# Editing a helical minibinder against a Bacteroides DUF4959 protein

The target is a DUF4959 domain-containing protein from Bacteroides.

Target sequence: MKKVIYFILCSFTVLINISCEGMDENYKDYRDEHPTYSPAVTEVNAISPEAGSLTLTWTFPKTDRIKSVEIVYKESSTKSESVEVGMKTEYTLSGLLLQSYTFEIYTIDIYGNRSIPIIKNYTPIPGREG

Starting binder: SLKIILIIIIIILIIKRIKIAIGMYKELKFYEKEYKELKKEYENKEDKNEKGLKMLKKNEKKVKNMEKDHKGQLIAIILYIIELIIALA

Backbone model:
Amino acid sequence: MKKVIYFILCSFTVLINISCEGMDENYKDYRDEHPTYSPAVTEVNAISPEAGSLTLTWTFPKTDRIKSVEIVYKESSTKSESVEVGMKTEYTLSGLLLQSYTFEIYTIDIYGNRSIPIIKNYTPIPGREG
Amino acid sequence: SLKIILIIIIIILIIKRIKIAIGMYKELKFYEKEYKELKKEYENKEDKNEKGLKMLKKNEKKVKNMEKDHKGQLIAIILYIIELIIALA
Repeated sequence: MKKVIYFILCSFTVLINISCEGMDENYKDYRDEHPTYSPAVTEVNAISPEAGSLTLTWTFPKTDRIKSVEIVYKESSTKSESVEVGMKTEYTLSGLLLQSYTFEIYTIDIYGNRSIPIIKNYTPIPGREG
Repeated sequence: SLKIILIIIIIILIIKRIKIAIGMYKELKFYEKEYKELKKEYENKEDKNEKGLKMLKKNEKKVKNMEKDHKGQLIAIILYIIELIIALA
């Protein structure tokens, strides 16, 4: 029964093609080939030049992909501040309370990706930064 | 005839799937390298924070999904080749 065989083959051809729809949609995303994360900074440190101030410093990895550094810090669990400082290797924050802050240091790449943050706690008190 | 039309369609689909499989393998290798580098960065960190782990897991899942999809393309090619053999017999 050749006609029955061809009907079965046509049905399988359609079923196989339907099974590929999800993979084909995913492939559209894969073809936009670009990095999915920014390289992180290293050697994050801080010094307080005077009470209420902190100078944060870091080192860039060897890459031309990074366009900025973002500093995120929290006074409390409900309020955080964010500053983008460009391609600087240091930045000074002023007007801080004399308490420990949690700092998150990200890089932002030319594709808009964030790095894994460097998370450090510092206190803006000379000699007791942390 | 129906036979000839079906055979032509199957051949076109095989060629399409091979082209996609080759492209998908290239992309899989790119994102595998990205994941390996991110993992190395995370493991070398003094502070292995939760945000970094979440980012690593997301990239790992992406690579695993791409690997599964690549295998799916290879399976589809095999099935179409089997269909072609049956149609020619």

Every structure and binding effect described here was predicted by computation, not measured.

## 1. K3R and Y80F

Lys3, in the binder's first helix, lay against target Tyr6. Tyr80, in its second helix, packed on target Thr13 and Ile16 and hydrogen-bonded to the backbone of Thr13 and Asn17.

The variant ranked better and became the parent sequence, the best design so far and the base for further edits. Arg3 still met Tyr6, and Phe80 kept the packing without the hydrogen bonds. The hydroxyl therefore seemed dispensable, although either edit could have supplied the gain.

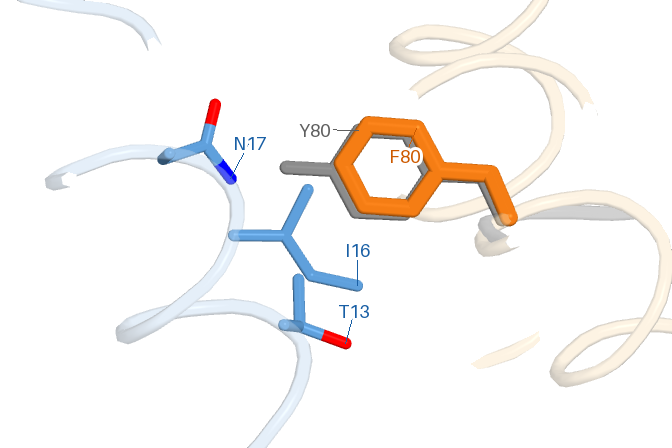
Y80F beside target Thr13, Ile16 and Asn17, with the old side chain gray, the new one orange and target residues blue. Throughout, dashed lines are the polar contacts of just the one model drawn; the text counts only contacts that most of the models share.

## 2. L13D and A87R

Binder Leu13 rested on target Asn17, while Ala87, near the binder's C-terminus, only grazed target Leu9.

The predicted effect was negative. Arg87 reached Leu9, but Asp13 made little contact, and binder Arg3 and Leu6 lost packing on target Tyr6, Leu9 and Cys10. Adding charges beside this largely nonpolar helix may have unsettled the fit.

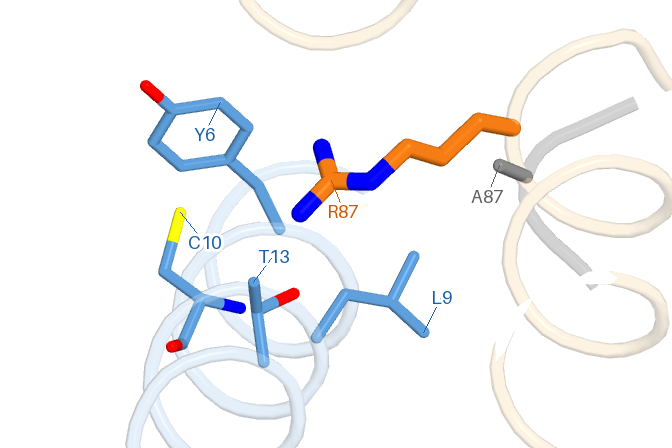
A87R with target Tyr6, Leu9, Cys10 and Thr13.

## 3. L6N and E83V

Binder Leu6 covered target Tyr6, Leu9 and Cys10. Binder Glu83 touched Leu9 and hydrogen-bonded to both the side chain and backbone of target Thr13.

This variant was inferior by the score. Asn6 hardly reached the target, and Val83 packed on target Phe12 but could not replace the hydrogen bonds. Each edit plausibly put the wrong chemistry at its site.

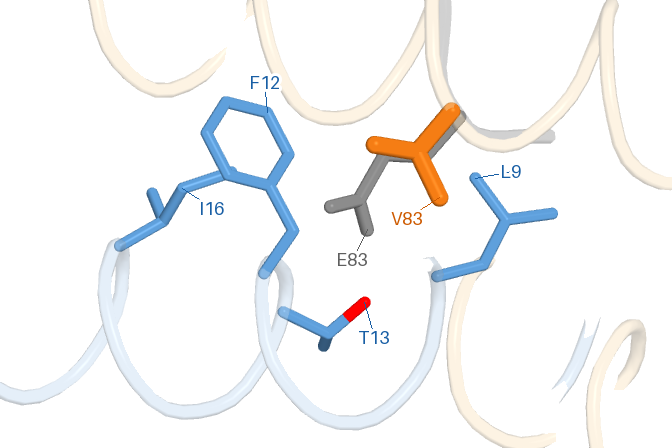
E83V with target Leu9, Phe12, Thr13 and Ile16.

## 4. E27K and E83K

Binder Glu27 packed against target Tyr30, Arg31 and Glu33, close to the like charge of Glu33. Binder Glu83 still held target Thr13.

The double charge reversal ranked far worse. Lys27 bonded to the backbone of Arg31, and Lys83 kept a bond to the Thr13 side chain but lost the one to its backbone. Binder Asp69 also lost its bonds to target Asn26 and Tyr30. These losses may have outweighed any relief of repulsion.

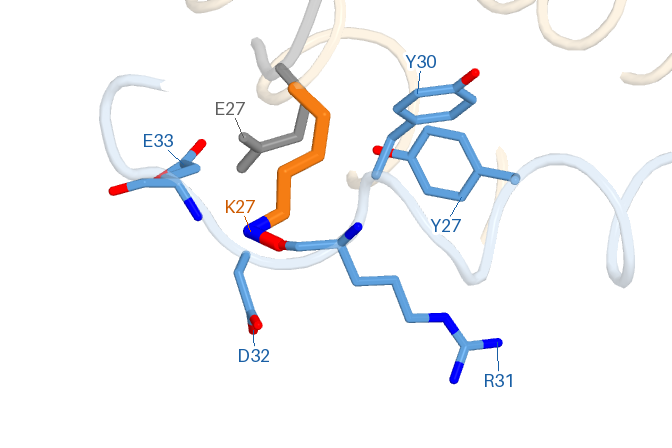
E27K with target Tyr27, Tyr30, Arg31, Asp32 and Glu33.

## 5. R3I and A76V

Binder Arg3 lay on target Tyr6, and Ala76, in the second helix, had only slight contact with target Ile16 and Cys20.

The result ranked worse than the parent sequence. Val76 packed on both neighbors, while Ile3 largely let go of Tyr6. Losing the long side chain may have mattered, or β-branched valine may have suited the helix less well than alanine.

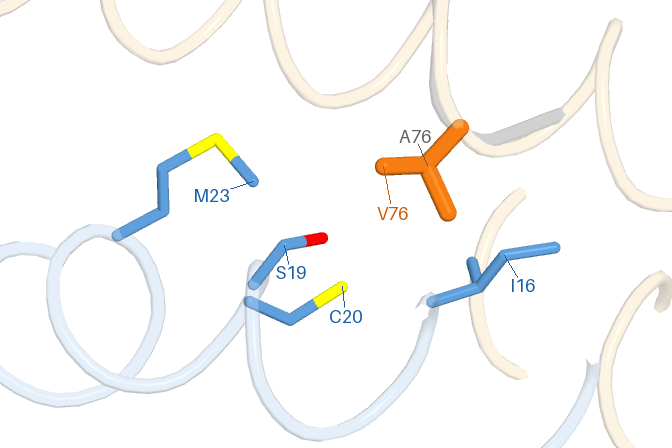
A76V with target Ile16, Ser19, Cys20 and Met23.

## 6. M24K and D69N

Binder Met24 packed on target Met23 and Tyr27. From the other helix, binder Asp69 touched Met23 and hydrogen-bonded to target Asn26 and Tyr30.

Here the predicted effect was strongly negative. Lys24 retained only Tyr27, and Asn69 exchanged the original bonds for one to the Met23 backbone. A carboxylate is a stronger acceptor than an amide, which could explain the loss, as could placing lysine's charge in a hydrophobic patch.

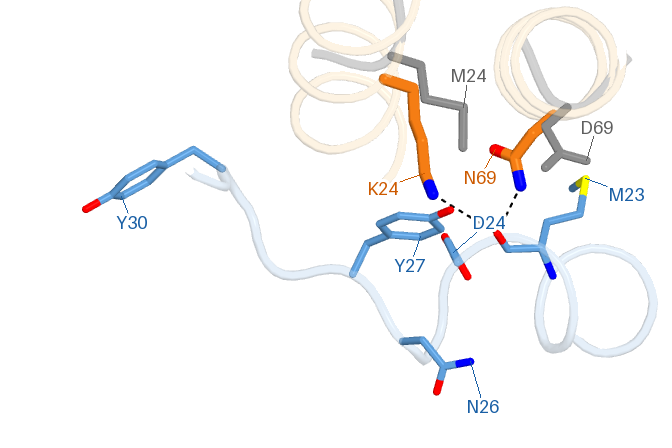
D69N and M24K with target Met23, Asp24, Asn26, Tyr27 and Tyr30.

## 7. E27D and Y42R

Binder Glu27 sat among target Tyr30, Arg31 and Glu33. Tyr42, at the end of the binder's first helix, packed on Ile16's distant counterpart, Ile116, in a target loop.

By the score, the variant was far inferior. Asp27 gained a hydrogen bond to target Tyr27 but remained near the negative Glu33, and Arg42 scarcely met Ile116. Binder Ile20 also lost Tyr27. The pair probably gave up useful packing while leaving the repulsion in place.

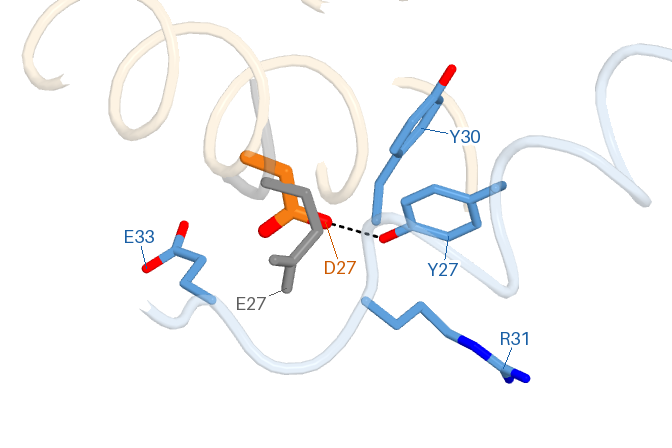
E27D with target Tyr27, Tyr30, Arg31 and Glu33.

## 8. R17Y, E27S and Q73M

Binder Arg17 packed on target Cys20 and formed a salt bridge with Asp24. Binder Gln73 also bonded to Asp24 and touched target Met23, while binder Glu27 remained beside target Glu33.

The predicted effect was positive, and this became the new parent sequence. Tyr17 hydrogen-bonded to target Asn17 and Glu21, and Met73 packed on Cys20 and Met23. Ser27 fitted against target Tyr27 and bonded to Glu33. Binder Lys16 also gained a salt bridge with Glu21. Replacing repulsion with a hydrogen bond and matching methionine to sulfur-containing neighbors were both plausible benefits, but neither was isolated.

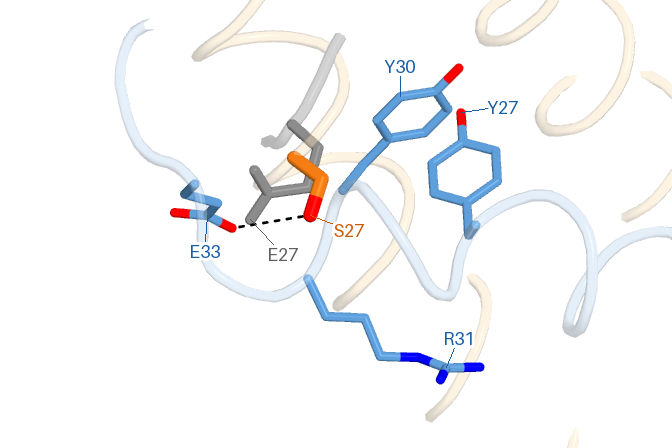
E27S with target Tyr27, Tyr30, Arg31 and Glu33.

## 9. R3I, M55Q and A76I

Binder Arg3 touched target Tyr6, and Met55 packed on the target's loop residues Tyr37, Ser115 and Ile116. Binder Ala76 only brushed target Ile16, Cys20 and Met23.

This combination ranked far worse. Ile3 kept Tyr6 and Ile76 packed on its neighbors, but Gln55 retained only Ile116, which binder Tyr42 no longer reached. A polar amide probably served this loop patch poorly, although the other edits may have contributed.

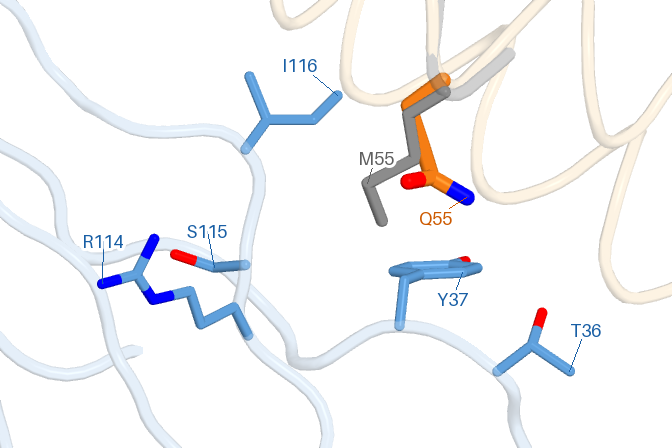
M55Q with target Thr36, Tyr37, Arg114, Ser115 and Ile116.

## 10. L13I, Y17R and K62D

Binder Leu13 now only skimmed target Thr13 and Asn17. Binder Tyr17 bonded to target Asn17 and Glu21 and covered Cys20, while Lys62 packed on target Tyr30 and bonded to Thr36.

The variant ranked about the same, so the parent sequence stayed. Ile13 remained peripheral, Arg17 restored the salt bridge with target Asp24, and Asp62 made no lasting contact. Unless opposing effects canceled, neither Tyr17 nor Lys62 was essential, which hinted that the previous gain came from Ser27 or Met73.

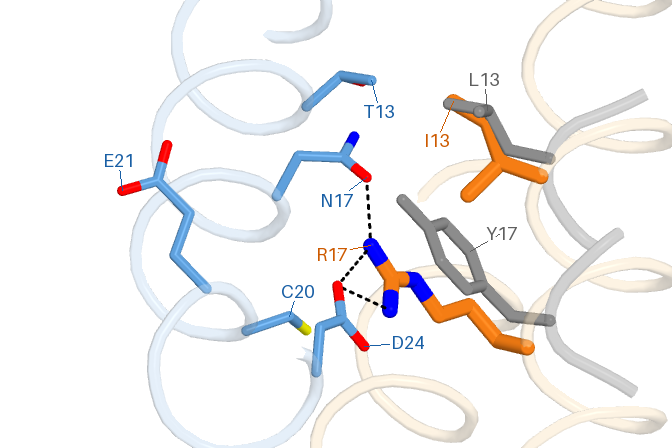
Y17R and L13I with target Thr13, Asn17, Cys20, Glu21 and Asp24.

## 11. L6V and N59R

Binder Leu6 packed on target Leu9 and Cys10, and Asn59, in the second helix, hydrogen-bonded to target Thr36.

The predicted effect was negative. Val6 fell short of Leu9 and only grazed Cys10. Arg59 bonded to the side chain and backbone of Thr36, but binder Lys62 lost its bond there. As with asparagine earlier, position 6 seemed to miss leucine's hydrophobic reach.

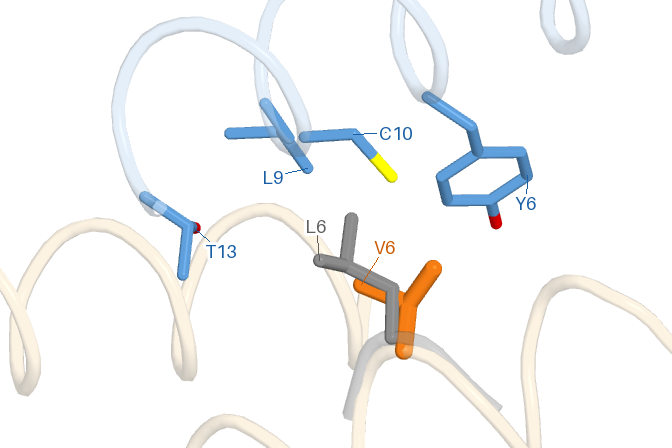
L6V with target Tyr6, Leu9, Cys10 and Thr13.

## 12. L13M, L38M and E83H

Binder Leu13 lay loosely by target Thr13 and Asn17, and Leu38 packed on target Tyr37 and Ile116. Binder Glu83 touched target Leu9 and Phe12 and bonded to Thr13.

The outcome was far inferior by the score. Met13 gained packing and Met38 kept leucine's contacts, but His83 formed no bonds to Thr13. Binder Glu34 also detached from target Thr36. Every replacement of Glu83 had lost the Thr13 backbone bond, suggesting that it mattered, though none was tested alone.

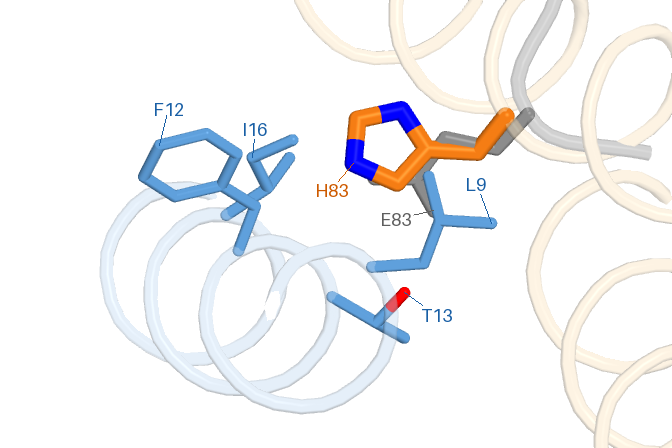
E83H with target Leu9, Phe12, Thr13 and Ile16.

## 13. I20K and F30K

In the binder's first helix, Ile20 rested on target Asp24, and Phe30 lay against target Glu33 and His34.

With both lysines, the design ranked far worse. Lys20 formed salt bridges with target Glu21 and Asp24, while Lys30 bonded to the Glu33 backbone but lost His34. Binder Lys26, Ser27 and Tyr31 all lost contacts with Glu33. Salt bridges must offset the cost of shedding water, and these probably could not also compensate for the lost packing.

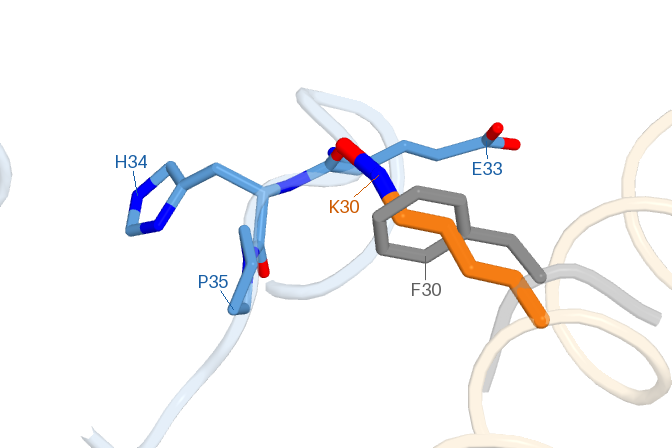
F30K with target Glu33, His34 and Pro35.

## 14. L13D, E37I and A87E

All three binder residues were marginal: Leu13 near target Thr13 and Asn17, Glu37 near target Tyr37, and Ala87 near target Tyr6 and Leu9.

The variant proved inferior by the score. Asp13 bonded to Asn17, Glu87 reached Tyr6, and Ile37 stayed marginal. Binder Glu34 lost its bonds to target Thr36, a possible cause, but the edited residues' own contacts did not explain the decline.

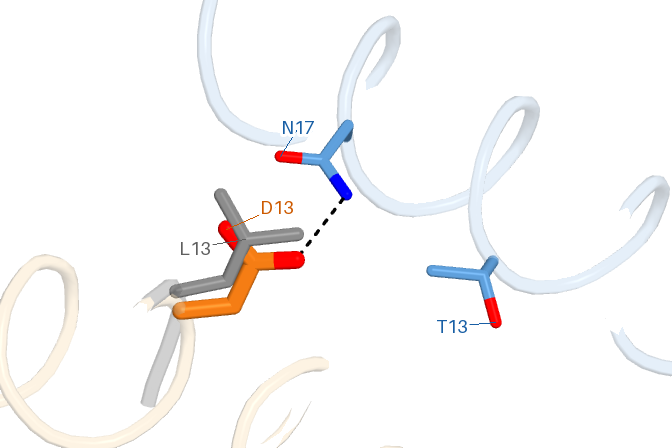
L13D with target Thr13 and Asn17.

## 15. S27P, E34D and D69N

Binder Ser27 touched target Tyr27 and bonded to Glu33. Binder Glu34 lay along target Pro35, Thr36 and Tyr37, bonding to Thr36. Binder Asp69 packed on target Met23, Asn26 and Tyr27, bonding to Asn26.

The predicted effect was sharply negative. Pro27 lost Glu33, the shorter Asp34 kept the Thr36 bonds but lost Pro35, and Asn69 nearly left the interface. Proline may have distorted the helix, and asparagine again failed to keep the Asn26 bond.

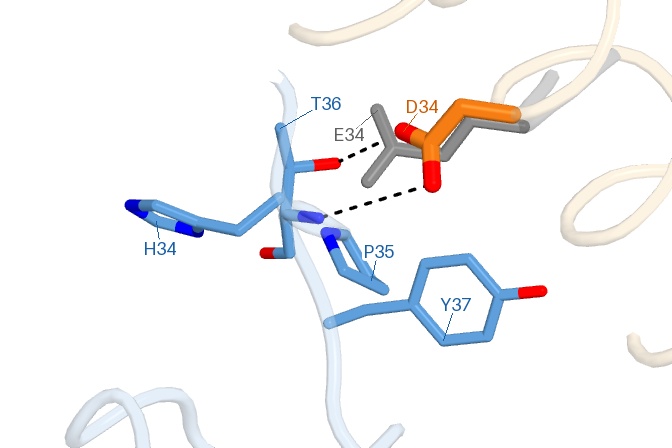
E34D with target His34, Pro35, Thr36 and Tyr37.

## 16. S27N and M66W

Binder Ser27 sat between target Tyr27 and Glu33, and Met66, in the second helix, packed on target Tyr27 and Tyr30.

This pair ranked far worse. Asn27 kept the Glu33 bonds but lost serine's packing, while Trp66 touched the same tyrosines as methionine. Binder Lys26 and Tyr31 slipped off Glu33. The larger side chains may have crowded the site.

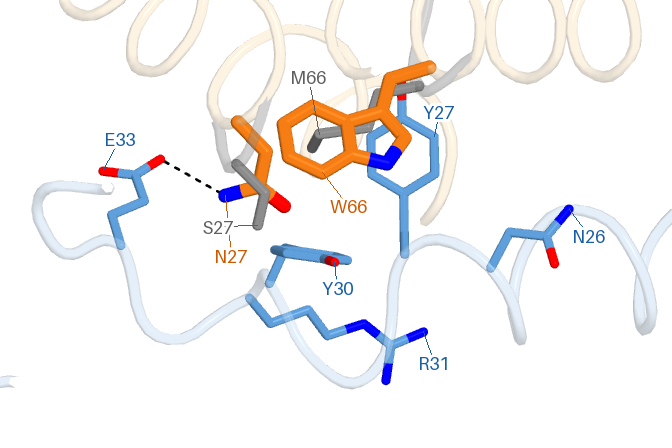
S27N and M66W with target Asn26, Tyr27, Tyr30, Arg31 and Glu33.

## 17. L13R, F30I and Y31L

Binder Leu13 grazed target Thr13 and Asn17, and Phe30 packed on target Glu33 and His34. Binder Tyr31 touched target Tyr30 and Glu33 and bonded to the His34 backbone.

The variant was far inferior by the score, and its placement on the target was too uncertain to assign contacts. Removing both aromatic rings may have cost an anchor, but Arg13 could not be excluded as a cause.

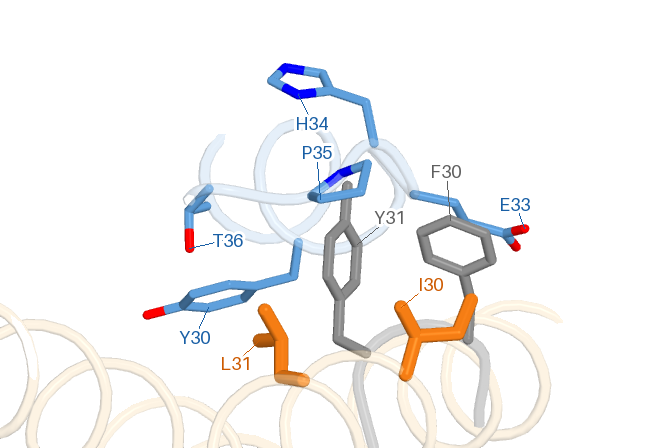
Y31L and F30I with target Tyr30, Glu33, His34, Pro35 and Thr36.

## What the predictions favor

Variant 8 was the best overall. Carrying K3R, R17Y, E27S, Q73M and Y80F, it ranked far better than the start and had a confidently predicted interface.

Final binder: SLRIILIIIIIILIIKYIKIAIGMYKSLKFYEKEYKELKKEYENKEDKNEKGLKMLKKNEKKVKNMEKDHKGMLIAIILFIIELIIALA

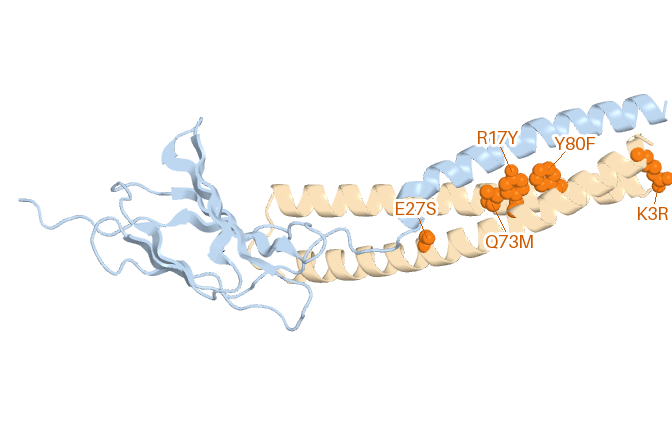
The final complex, with the target pale blue, the binder pale orange and side chains that differ from the start as orange spheres.

Because edits came in groups, preferences at single positions remain inferences. Along the target's helical stretch from Leu9 to Tyr30, the predictions favor nonpolar packing from binder Leu6, Met24, Met66, Met73 and Phe80. They also favor carboxylates at binder Glu83 and Asp69, bonding to target Thr13 and Asn26.

Around target Glu33 to Thr36, the favored binder has a small, neutral Ser27, aromatic Phe30 and Tyr31, and a long Glu34. Binder Leu38, Tyr42 and Met55 provide hydrophobic cover for target Ile116. Binder position 17 appears to accept tyrosine or arginine.

The predictions disfavor charge or proline at binder position 27, shorter side chains at 6, and swapping hydrophobic interface residues for charged or polar ones. Extra bulk at 66 or 76 also appeared only in poorer variants, so added contacts alone should not be expected to improve binding.